Editing a minibinder against a Parvibaculum PAS domain protein

The target is a PAS domain-containing protein from Parvibaculum: MLNNVTQFQLLENFAALPPKLGALHAWWSKVQDAKGGALPGRTDVDPAALRNLLPHIALVDVLRDPLDWRYRLVGTRLVEVMGGERTGKRMRELLSPPAIEGSLMLMTRILETRAPLAFMGTLYWLEKEYVGFTALVLPLSNDGTEIDMGMMGLDFELPA

The starting binder is: MDRERAIEAEIEAIRSAGELTAEQLRRIMRLEIYANLYRKEREGKLTDEQRPYYEAYGREIAQ

Computed backbone of the complex, before any changes:
């Protein structure tokens, strides 16, 4: 199994992202550039601009003390593959212990670098270890200083 | 068992090349998934839900 960052494999560059995640990264970068390097915020999240990507993304809140993500909005494709209602739930309520540890390490890295992060893994905590995925996590800040939200895109490896 | 050994050898060869590209990492992920499904198929434990994945990854790693 993948054994980096508690069974998630970091990707060091974004050139090989699946097309929809590449488009999501390009959207985030374009907004940041337009803001002189400031992180995108909630008001920059335009459903019309993201229309084709919406099924593949989730919007999450940053919780502190303790650190966690909490689902705010979840795209329909994510629900189809991973199941269940996730809105309002924290990731520690949904992940197995190894996946919680990996998620927190990745979250800490995003908060420290203030930059996008990409990784691969499998849905092993859902007993769907045969479903590989690539994920892109994008930091968001509503006040321009504190990262208080994230946008997550997922691409699932599926049979044709 | 010989197929599992061949997969393990390919993974080892890729990892020993030093820094890995995203494409090489994706190859390793697919190889590991396929090896697990291959073992399940040999043991008669492959589910109907898993079979399309087994067949798809088998085609992918043959490339």

Every structure and binding outcome here comes from prediction, and none has been measured.

Round 1. The starting binder is the current lead, and its first edits are I33M+P52V. I33, in helix 2, rests against target T122 and Y130, while P52, in helix 3, meets target P159. Predicted affinity decreases. Both replacements keep those partners, but binder M29 slips from target G132 and E157 toward G121. The flexible methionine may disturb its neighbor, though either edit could be responsible.

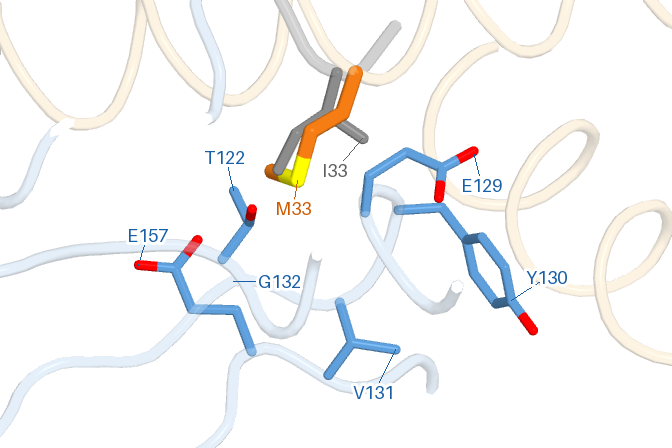
I33M near target T122 and Y130, with the old side chain in gray, the new one in orange and target residues in blue. Only one of the repeated predictions is pictured each time, with dashes for its possible hydrogen bonds; only those that persist from model to model count as bonds in the text.

Round 2. M29K+E32R changes helix 2, where M29 lies against target L2, M120, G132 and E157, and E32 only grazes L2. The pair is predicted to impair binding. K29 keeps M120, hydrogen-bonds to the target's F133 backbone and forms a salt bridge with E157, while binder R26 loses its own bridge there. R32 barely reaches the target. Lysine may simply trade one salt bridge for another while giving up nonpolar packing.

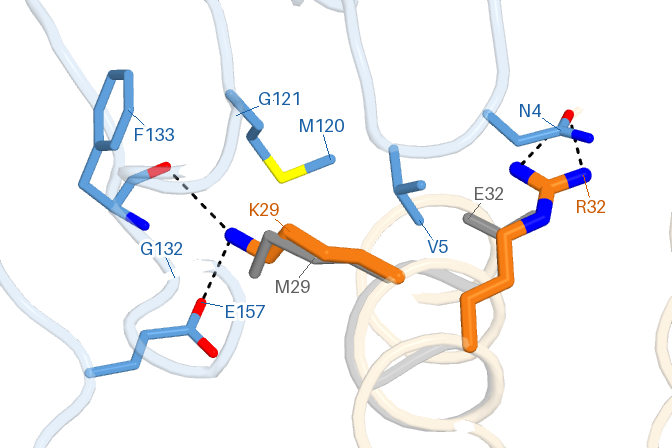
M29K+E32R with target N4, V5, M120, F133 and E157.

Round 3. Next comes L25I+Y57F. L25, in helix 2, contacts target Q9, and Y57, in helix 3, brushes target Y130, G132 and E157. Predicted affinity is essentially unchanged, so the current lead stays. I25 adds target L11 and M120, while F57 remains peripheral. These conservative swaps appear tolerated, but extra contacts need not bring a gain.

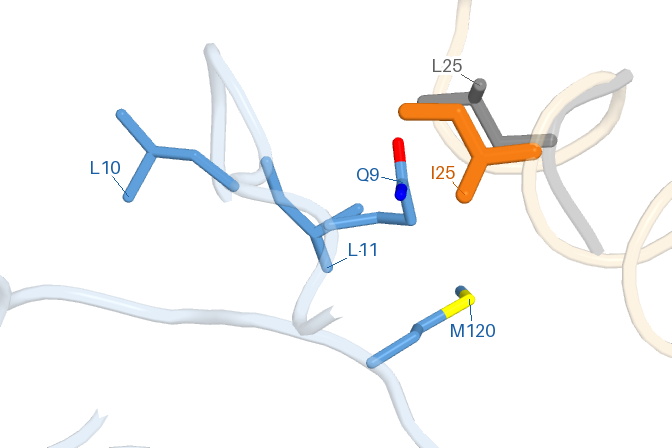
L25I beside target Q9, L11 and M120.

Round 4. L25E+L37Y replaces two helix 2 leucines, which touch target Q9 and Y130 respectively. Predicted affinity decreases sharply. E25 sits against target L11 and M120, and Y37 against E129 and Y130, while binder E49 loses its hydrogen bond and packing with Y130. A charge among nonpolar side chains is probably costly, and the larger ring may also crowd E49 away.

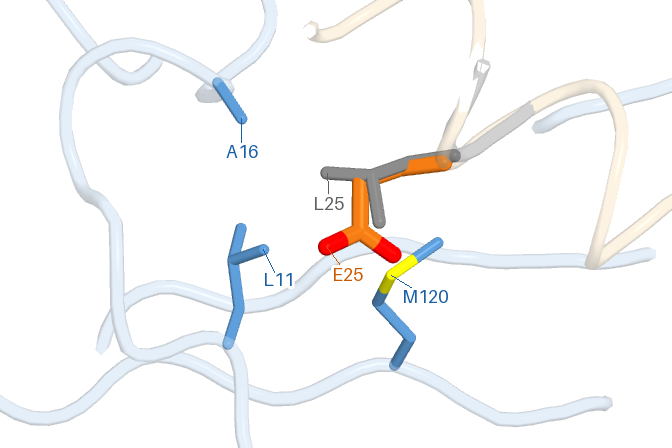
L25E near target L11, A16 and M120, with the old binder laid onto the new pose.

Round 5. L25F+Y57Q revisits the leucine on target Q9 and the tyrosine skimming Y130, G132 and E157. This combination is predicted to impair binding. F25 reaches target Q9 and M120, and Q57 hardly touches anything. Binder M29 leaves M120 and E157, and R26 loses its salt bridge. The bulky phenylalanine may displace these neighbors, although losing the ring at 57 could also matter.

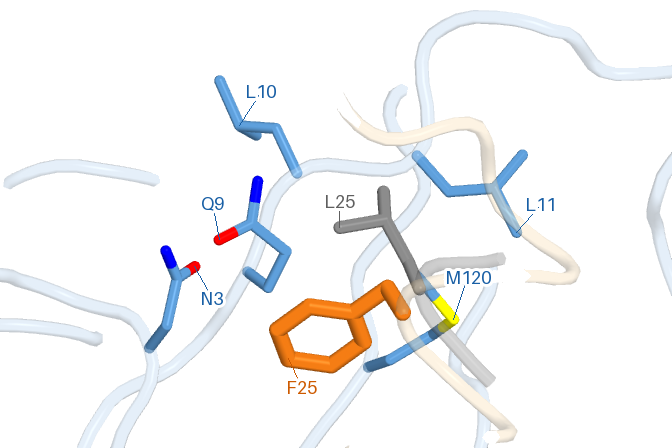
L25F beside target Q9, L11 and M120.

Round 6. In R30I+Q50E, the helix 2 arginine starts out in a salt bridge with target E157, and the helix 3 glutamine lies on target Y130. Predicted affinity increases, and this design becomes the current lead. I30 packs against E157, and E50 keeps Y130 despite the nearby negative charge of target E129. Binder Y57 now contacts E157 and hydrogen-bonds to the Y130 backbone. With R26 still pairing with E157, a second arginine may be dispensable, but the credit cannot be divided between the edits.

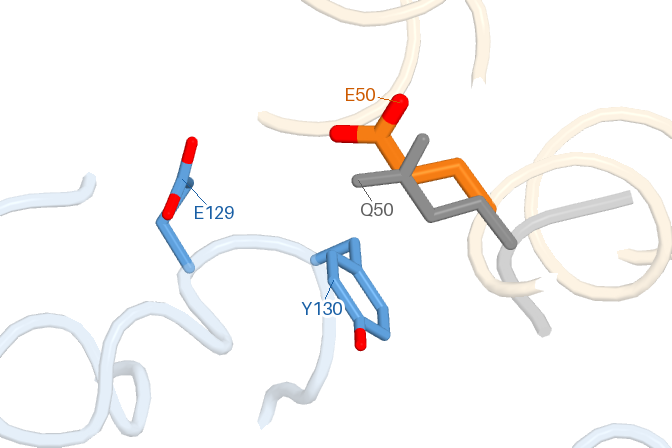
Q50E next to target E129 and Y130.

Round 7. E32D+Y53H alters a glutamate that skims target L2, N3 and N4, and a helix 3 tyrosine nestled against target Y130, V131, L158 and P159. A large decrease in predicted affinity follows. D32 gains a hydrogen bond to the L2 backbone, but H53 retains only Y130 and P159, and binder P52 and Y57 lose packing too. The smaller, more polar ring probably fills this hydrophobic patch poorly.

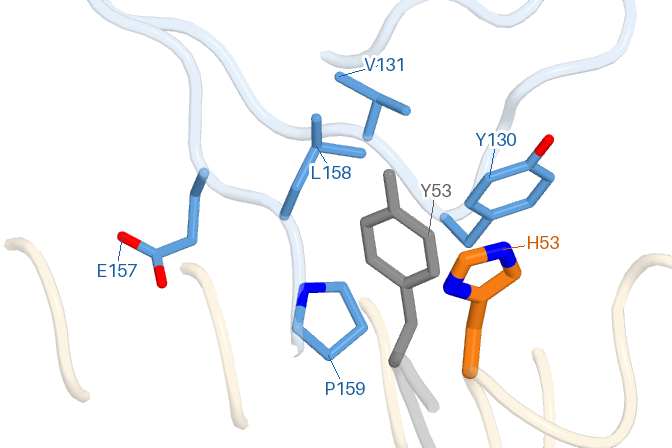
Y53H among target Y130, V131, L158 and P159.

Round 8. The edits are A22P+E50D. A22, early in helix 2, lightly touches target L11, A15, A16 and M120, while E50 rests on Y130. Predicted affinity holds about level, and neither edit is kept. The pose shifts: P22 settles on target A16 and L17, D50 scarcely reaches Y130, and binder L37 and P52 lose their contacts with Y130 and P159. Gains around helix 2 may offset these losses.

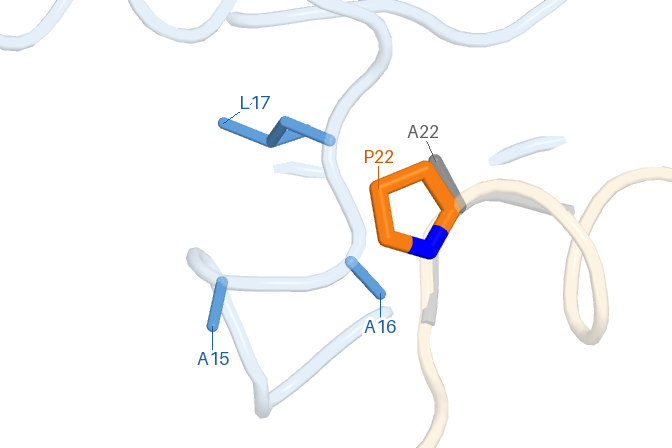
A22P near target A15, A16 and L17, with the old binder laid onto the new pose.

Round 9. R15M+E32A removes two binder charges: R15, in helix 1, lies against target L2, and E32 grazes the same N-terminal stretch. The pair is predicted to impair binding severely. M15 has no lasting target contact and A32 only brushes V5. Farther away, binder R26, P52 and Y53 lose target M120, P159 and V131 respectively. The modest contacts of the edited residues do not explain so large an effect.

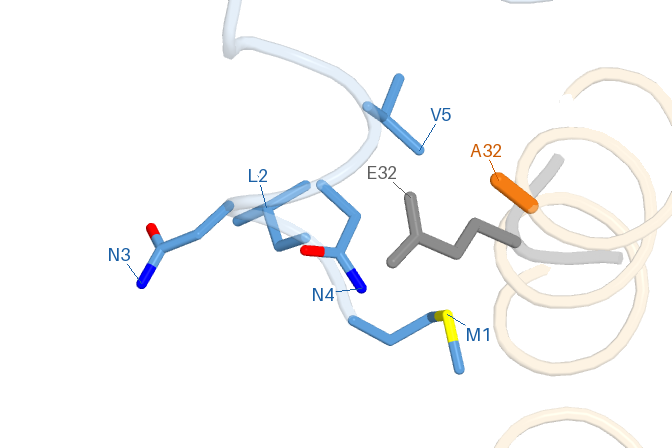
A32 from the E32A edit, near target residues M1 to V5.

Round 10. A56Y stands alone, changing a helix 3 alanine that touches target P159. It is predicted to improve binding and joins R30I+Q50E in the current lead. Y56 spreads across target E157, L158 and P159 and hydrogen-bonds to E157. The ring likely covers surface that alanine cannot reach, while its hydroxyl suits the acidic partner. Here the gain belongs to a single edit.

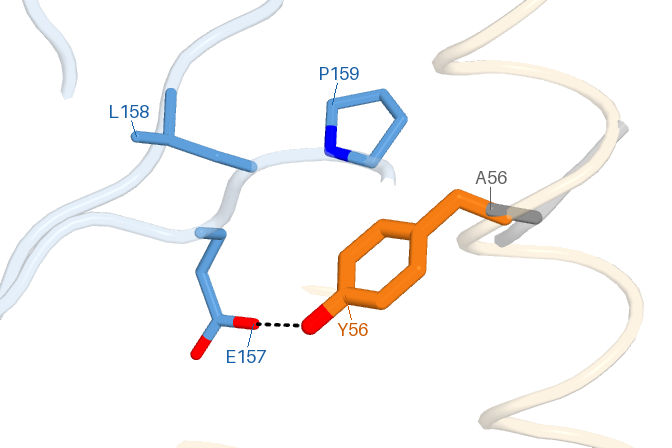
A56Y beside target E157, L158 and P159.

Round 11. L20V+R26M combines a loop position that grazes target N13 with the helix 2 arginine that packs against M120 and E157 and forms a salt bridge with the latter. Predicted affinity decreases. V20 makes no stable contact, M26 keeps only M120, and binder M29 loses E157. Removing the remaining arginine partner of E157 is the likelier cause.

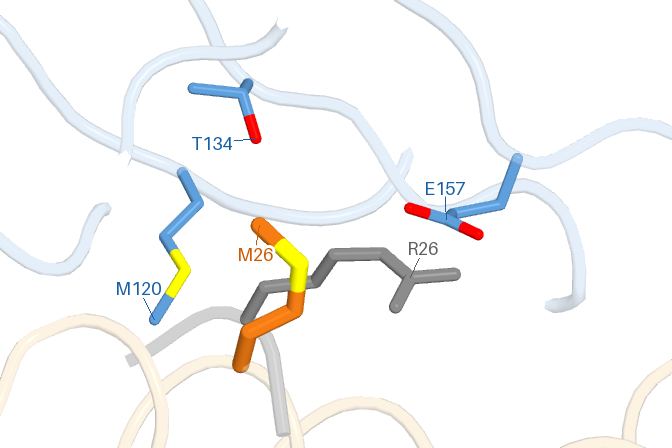
R26M with target M120, T134 and E157.

Round 12. L20E changes only the loop leucine that brushes target N13. Predicted affinity barely moves, and the current lead stands. E20 makes only glancing contact with target E12 and N13. Tolerance of a charge suggests an exposed position, which supports R26M as the source of the previous loss.

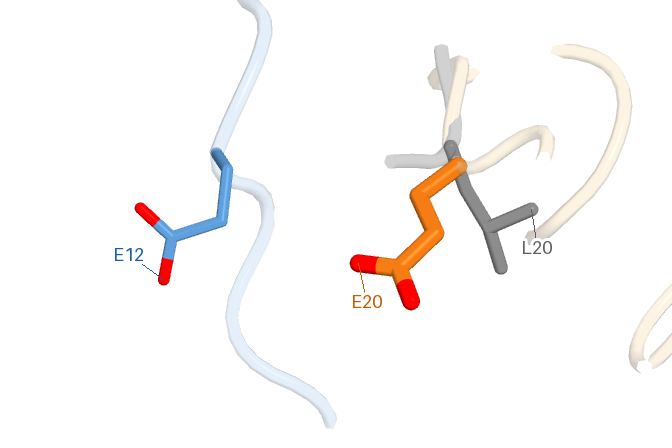
L20E near target E12.

Round 13. For A22F+P52M, the current lead has A22 against target L11 and L17, with a backbone hydrogen bond to A15, and P52 on target P159. The pair leaves predicted affinity about the same and is not retained. F22 contacts target L11, A16, P18, M120 and T134, but M52 nearly lets go of P159 and binder R26 loses M120. The ring's wider reach may merely balance those losses.

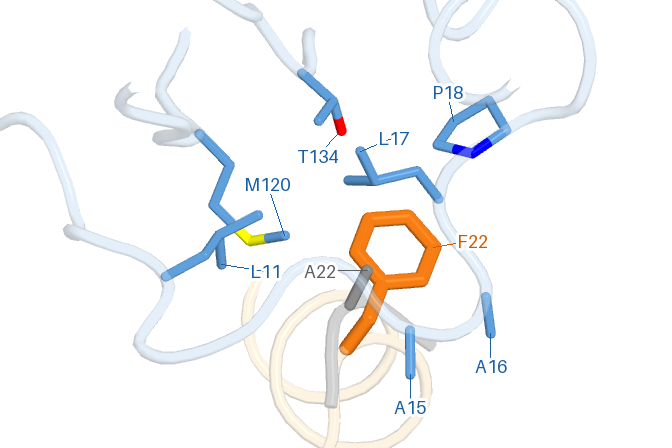
A22F among target L11, A16, P18, M120 and T134.

Round 14. E50D returns by itself, shortening the side chain that lies on target Y130 close to E129. The edit is predicted to impair binding. D50 hardly touches Y130, and binder K40 loses its salt bridge to E129. Since the charge is unchanged, reach probably matters. In round 8, the accompanying A22P or the different lead may have masked this cost.

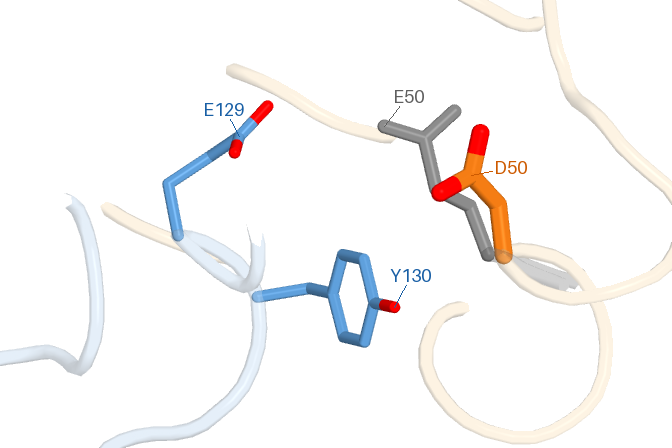
E50D next to target E129 and Y130.

Round 15. M29P replaces the methionine spanning target M120, G132 and E157. Predicted affinity decreases steeply. P29 touches only M120, and binder L25 loses its contact with that residue. Proline lacks both methionine's reach and a backbone NH, so it probably leaves a gap and distorts helix 2.

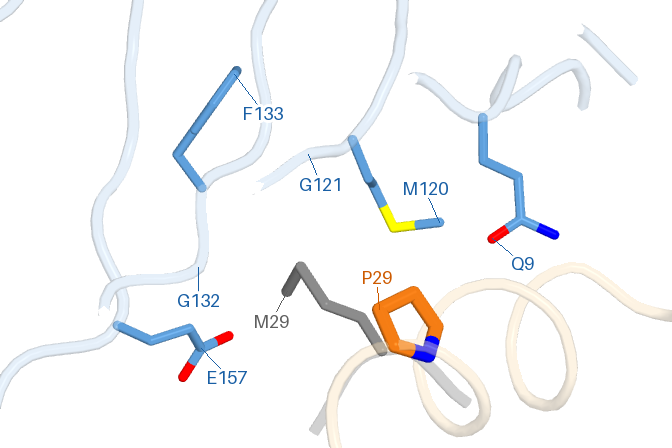
M29P near target M120, G132 and E157.

Round 16. I33Y enlarges the residue resting on target T122 and Y130. This edit is predicted to impair binding. Y33 hydrogen-bonds to the target's G121 backbone and contacts T122 and G132, but leaves Y130. Binder M29 loses G132 and E157, as in round 1, and E49 stops packing on Y130. The ring appears to intrude on methionine's space, at a cost the new hydrogen bond does not repay.

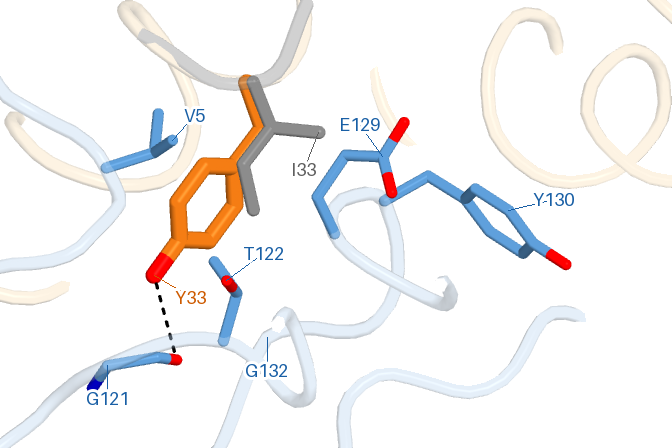
I33Y with target G121, T122, Y130 and G132.

Round 17. A22W+I33K changes the alanine beside target L11, A15 and L17 and the isoleucine on T122 and Y130. Predicted affinity decreases drastically. The complex cannot be placed reliably, so no new contacts can be read from it. Lysine may bury a charge at a nonpolar site, and tryptophan may be too large, although phenylalanine was accommodated at 22.

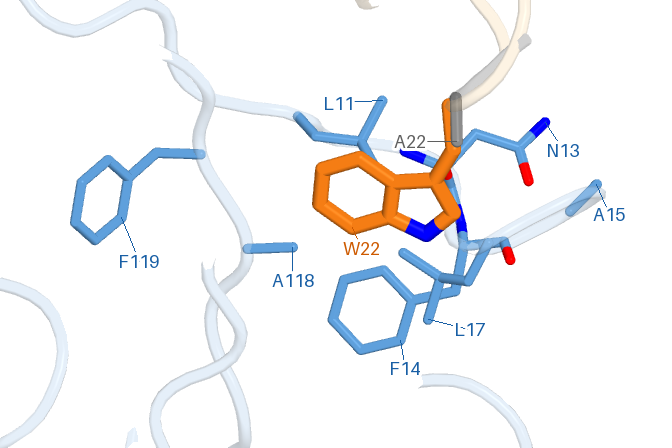
A22W near target L11, A15 and L17, with the variant laid onto the earlier design's pose.

Round 18. I33A+Y56F trims the isoleucine on target T122 and Y130 and the tyrosine that covers E157 to P159 and hydrogen-bonds to E157. Together they are predicted to impair binding greatly. A33 barely reaches Y130, while F56 keeps its packing but has no hydroxyl to bond with. Binder L25 and M29 both lose target M120. A cavity at 33 may loosen helix 2, with the missing hydrogen bond possibly adding to the loss.

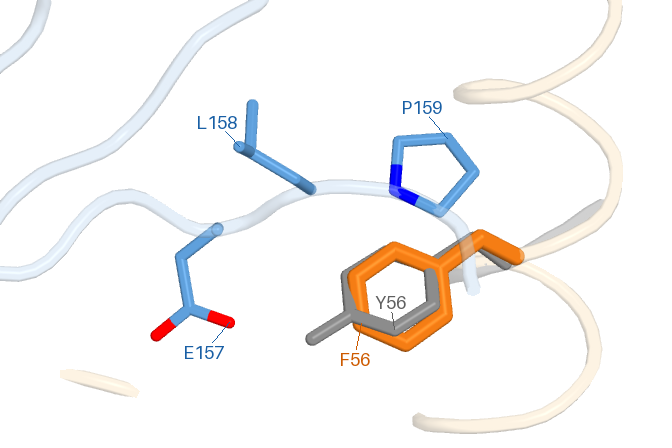
Y56F beside target E157, L158 and P159.

Round 19. E19N+T21Y edits the loop before helix 2, where E19 skims target E12 and N13, and T21 skims N13 and A15. There is no clear change in predicted affinity, and the current lead remains. Y21 lies against N13, while N19 has no consistent partner. As in round 12, this loop seems to contribute little.

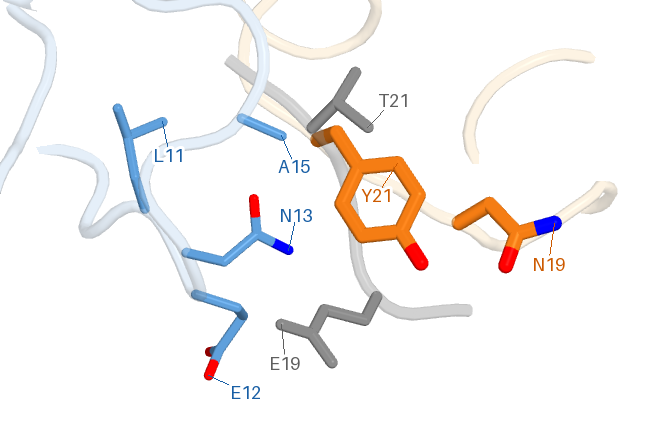
E19N+T21Y near target L11, E12, N13 and A15.

The best design overall carries R30I+Q50E+A56Y. Its modelled interface is confident, and its predicted affinity is far higher than that of the starting binder. Its sequence is: MDRERAIEAEIEAIRSAGELTAEQLRRIMILEIYANLYRKEREGKLTDEERPYYEYYGREIAQ

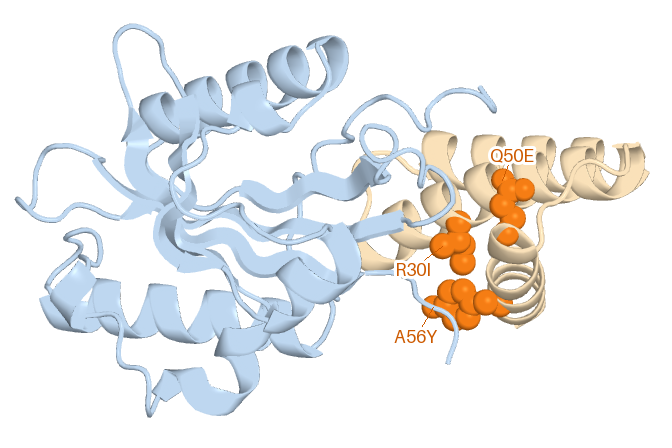
The final complex, with the target in pale blue, the binder in pale orange and side chains that differ from the start as orange spheres.

The predictions favor a binder whose second and third helices cover the target's strand surface at M120, T122 and G132 and the loops bearing Y130 and E157 to P159. On helix 2, they favor a medium aliphatic side chain at 25, methionine at 29 and a compact, branched isoleucine at 33, where every replacement tried, alone or paired, lowers predicted affinity. R26 supplies the positive partner for target E157, while position 30 can be nonpolar.

On helix 3, the predictions favor tyrosines: Y53 against target Y130, V131, L158 and P159, Y56 covering E157 to P159 and hydrogen-bonding to E157, and Y57 reaching the target backbone at Y130 and G132. Target Y130 is further enclosed by binder L37, E49 and a residue at 50 long enough to reach it, while K40 pairs with target E129.

The changes to avoid are proline in the middle of helix 2, charges at the nonpolar positions 25, 29 and 33, smaller side chains at 33, 50 or 53, and bulk that displaces M29, though several of these cautions rest on paired edits. Binder positions 19 to 22 are more forgiving but yield no predicted gain. New contacts are most promising where they extend the interface without disturbing its existing packing, as Y56 does.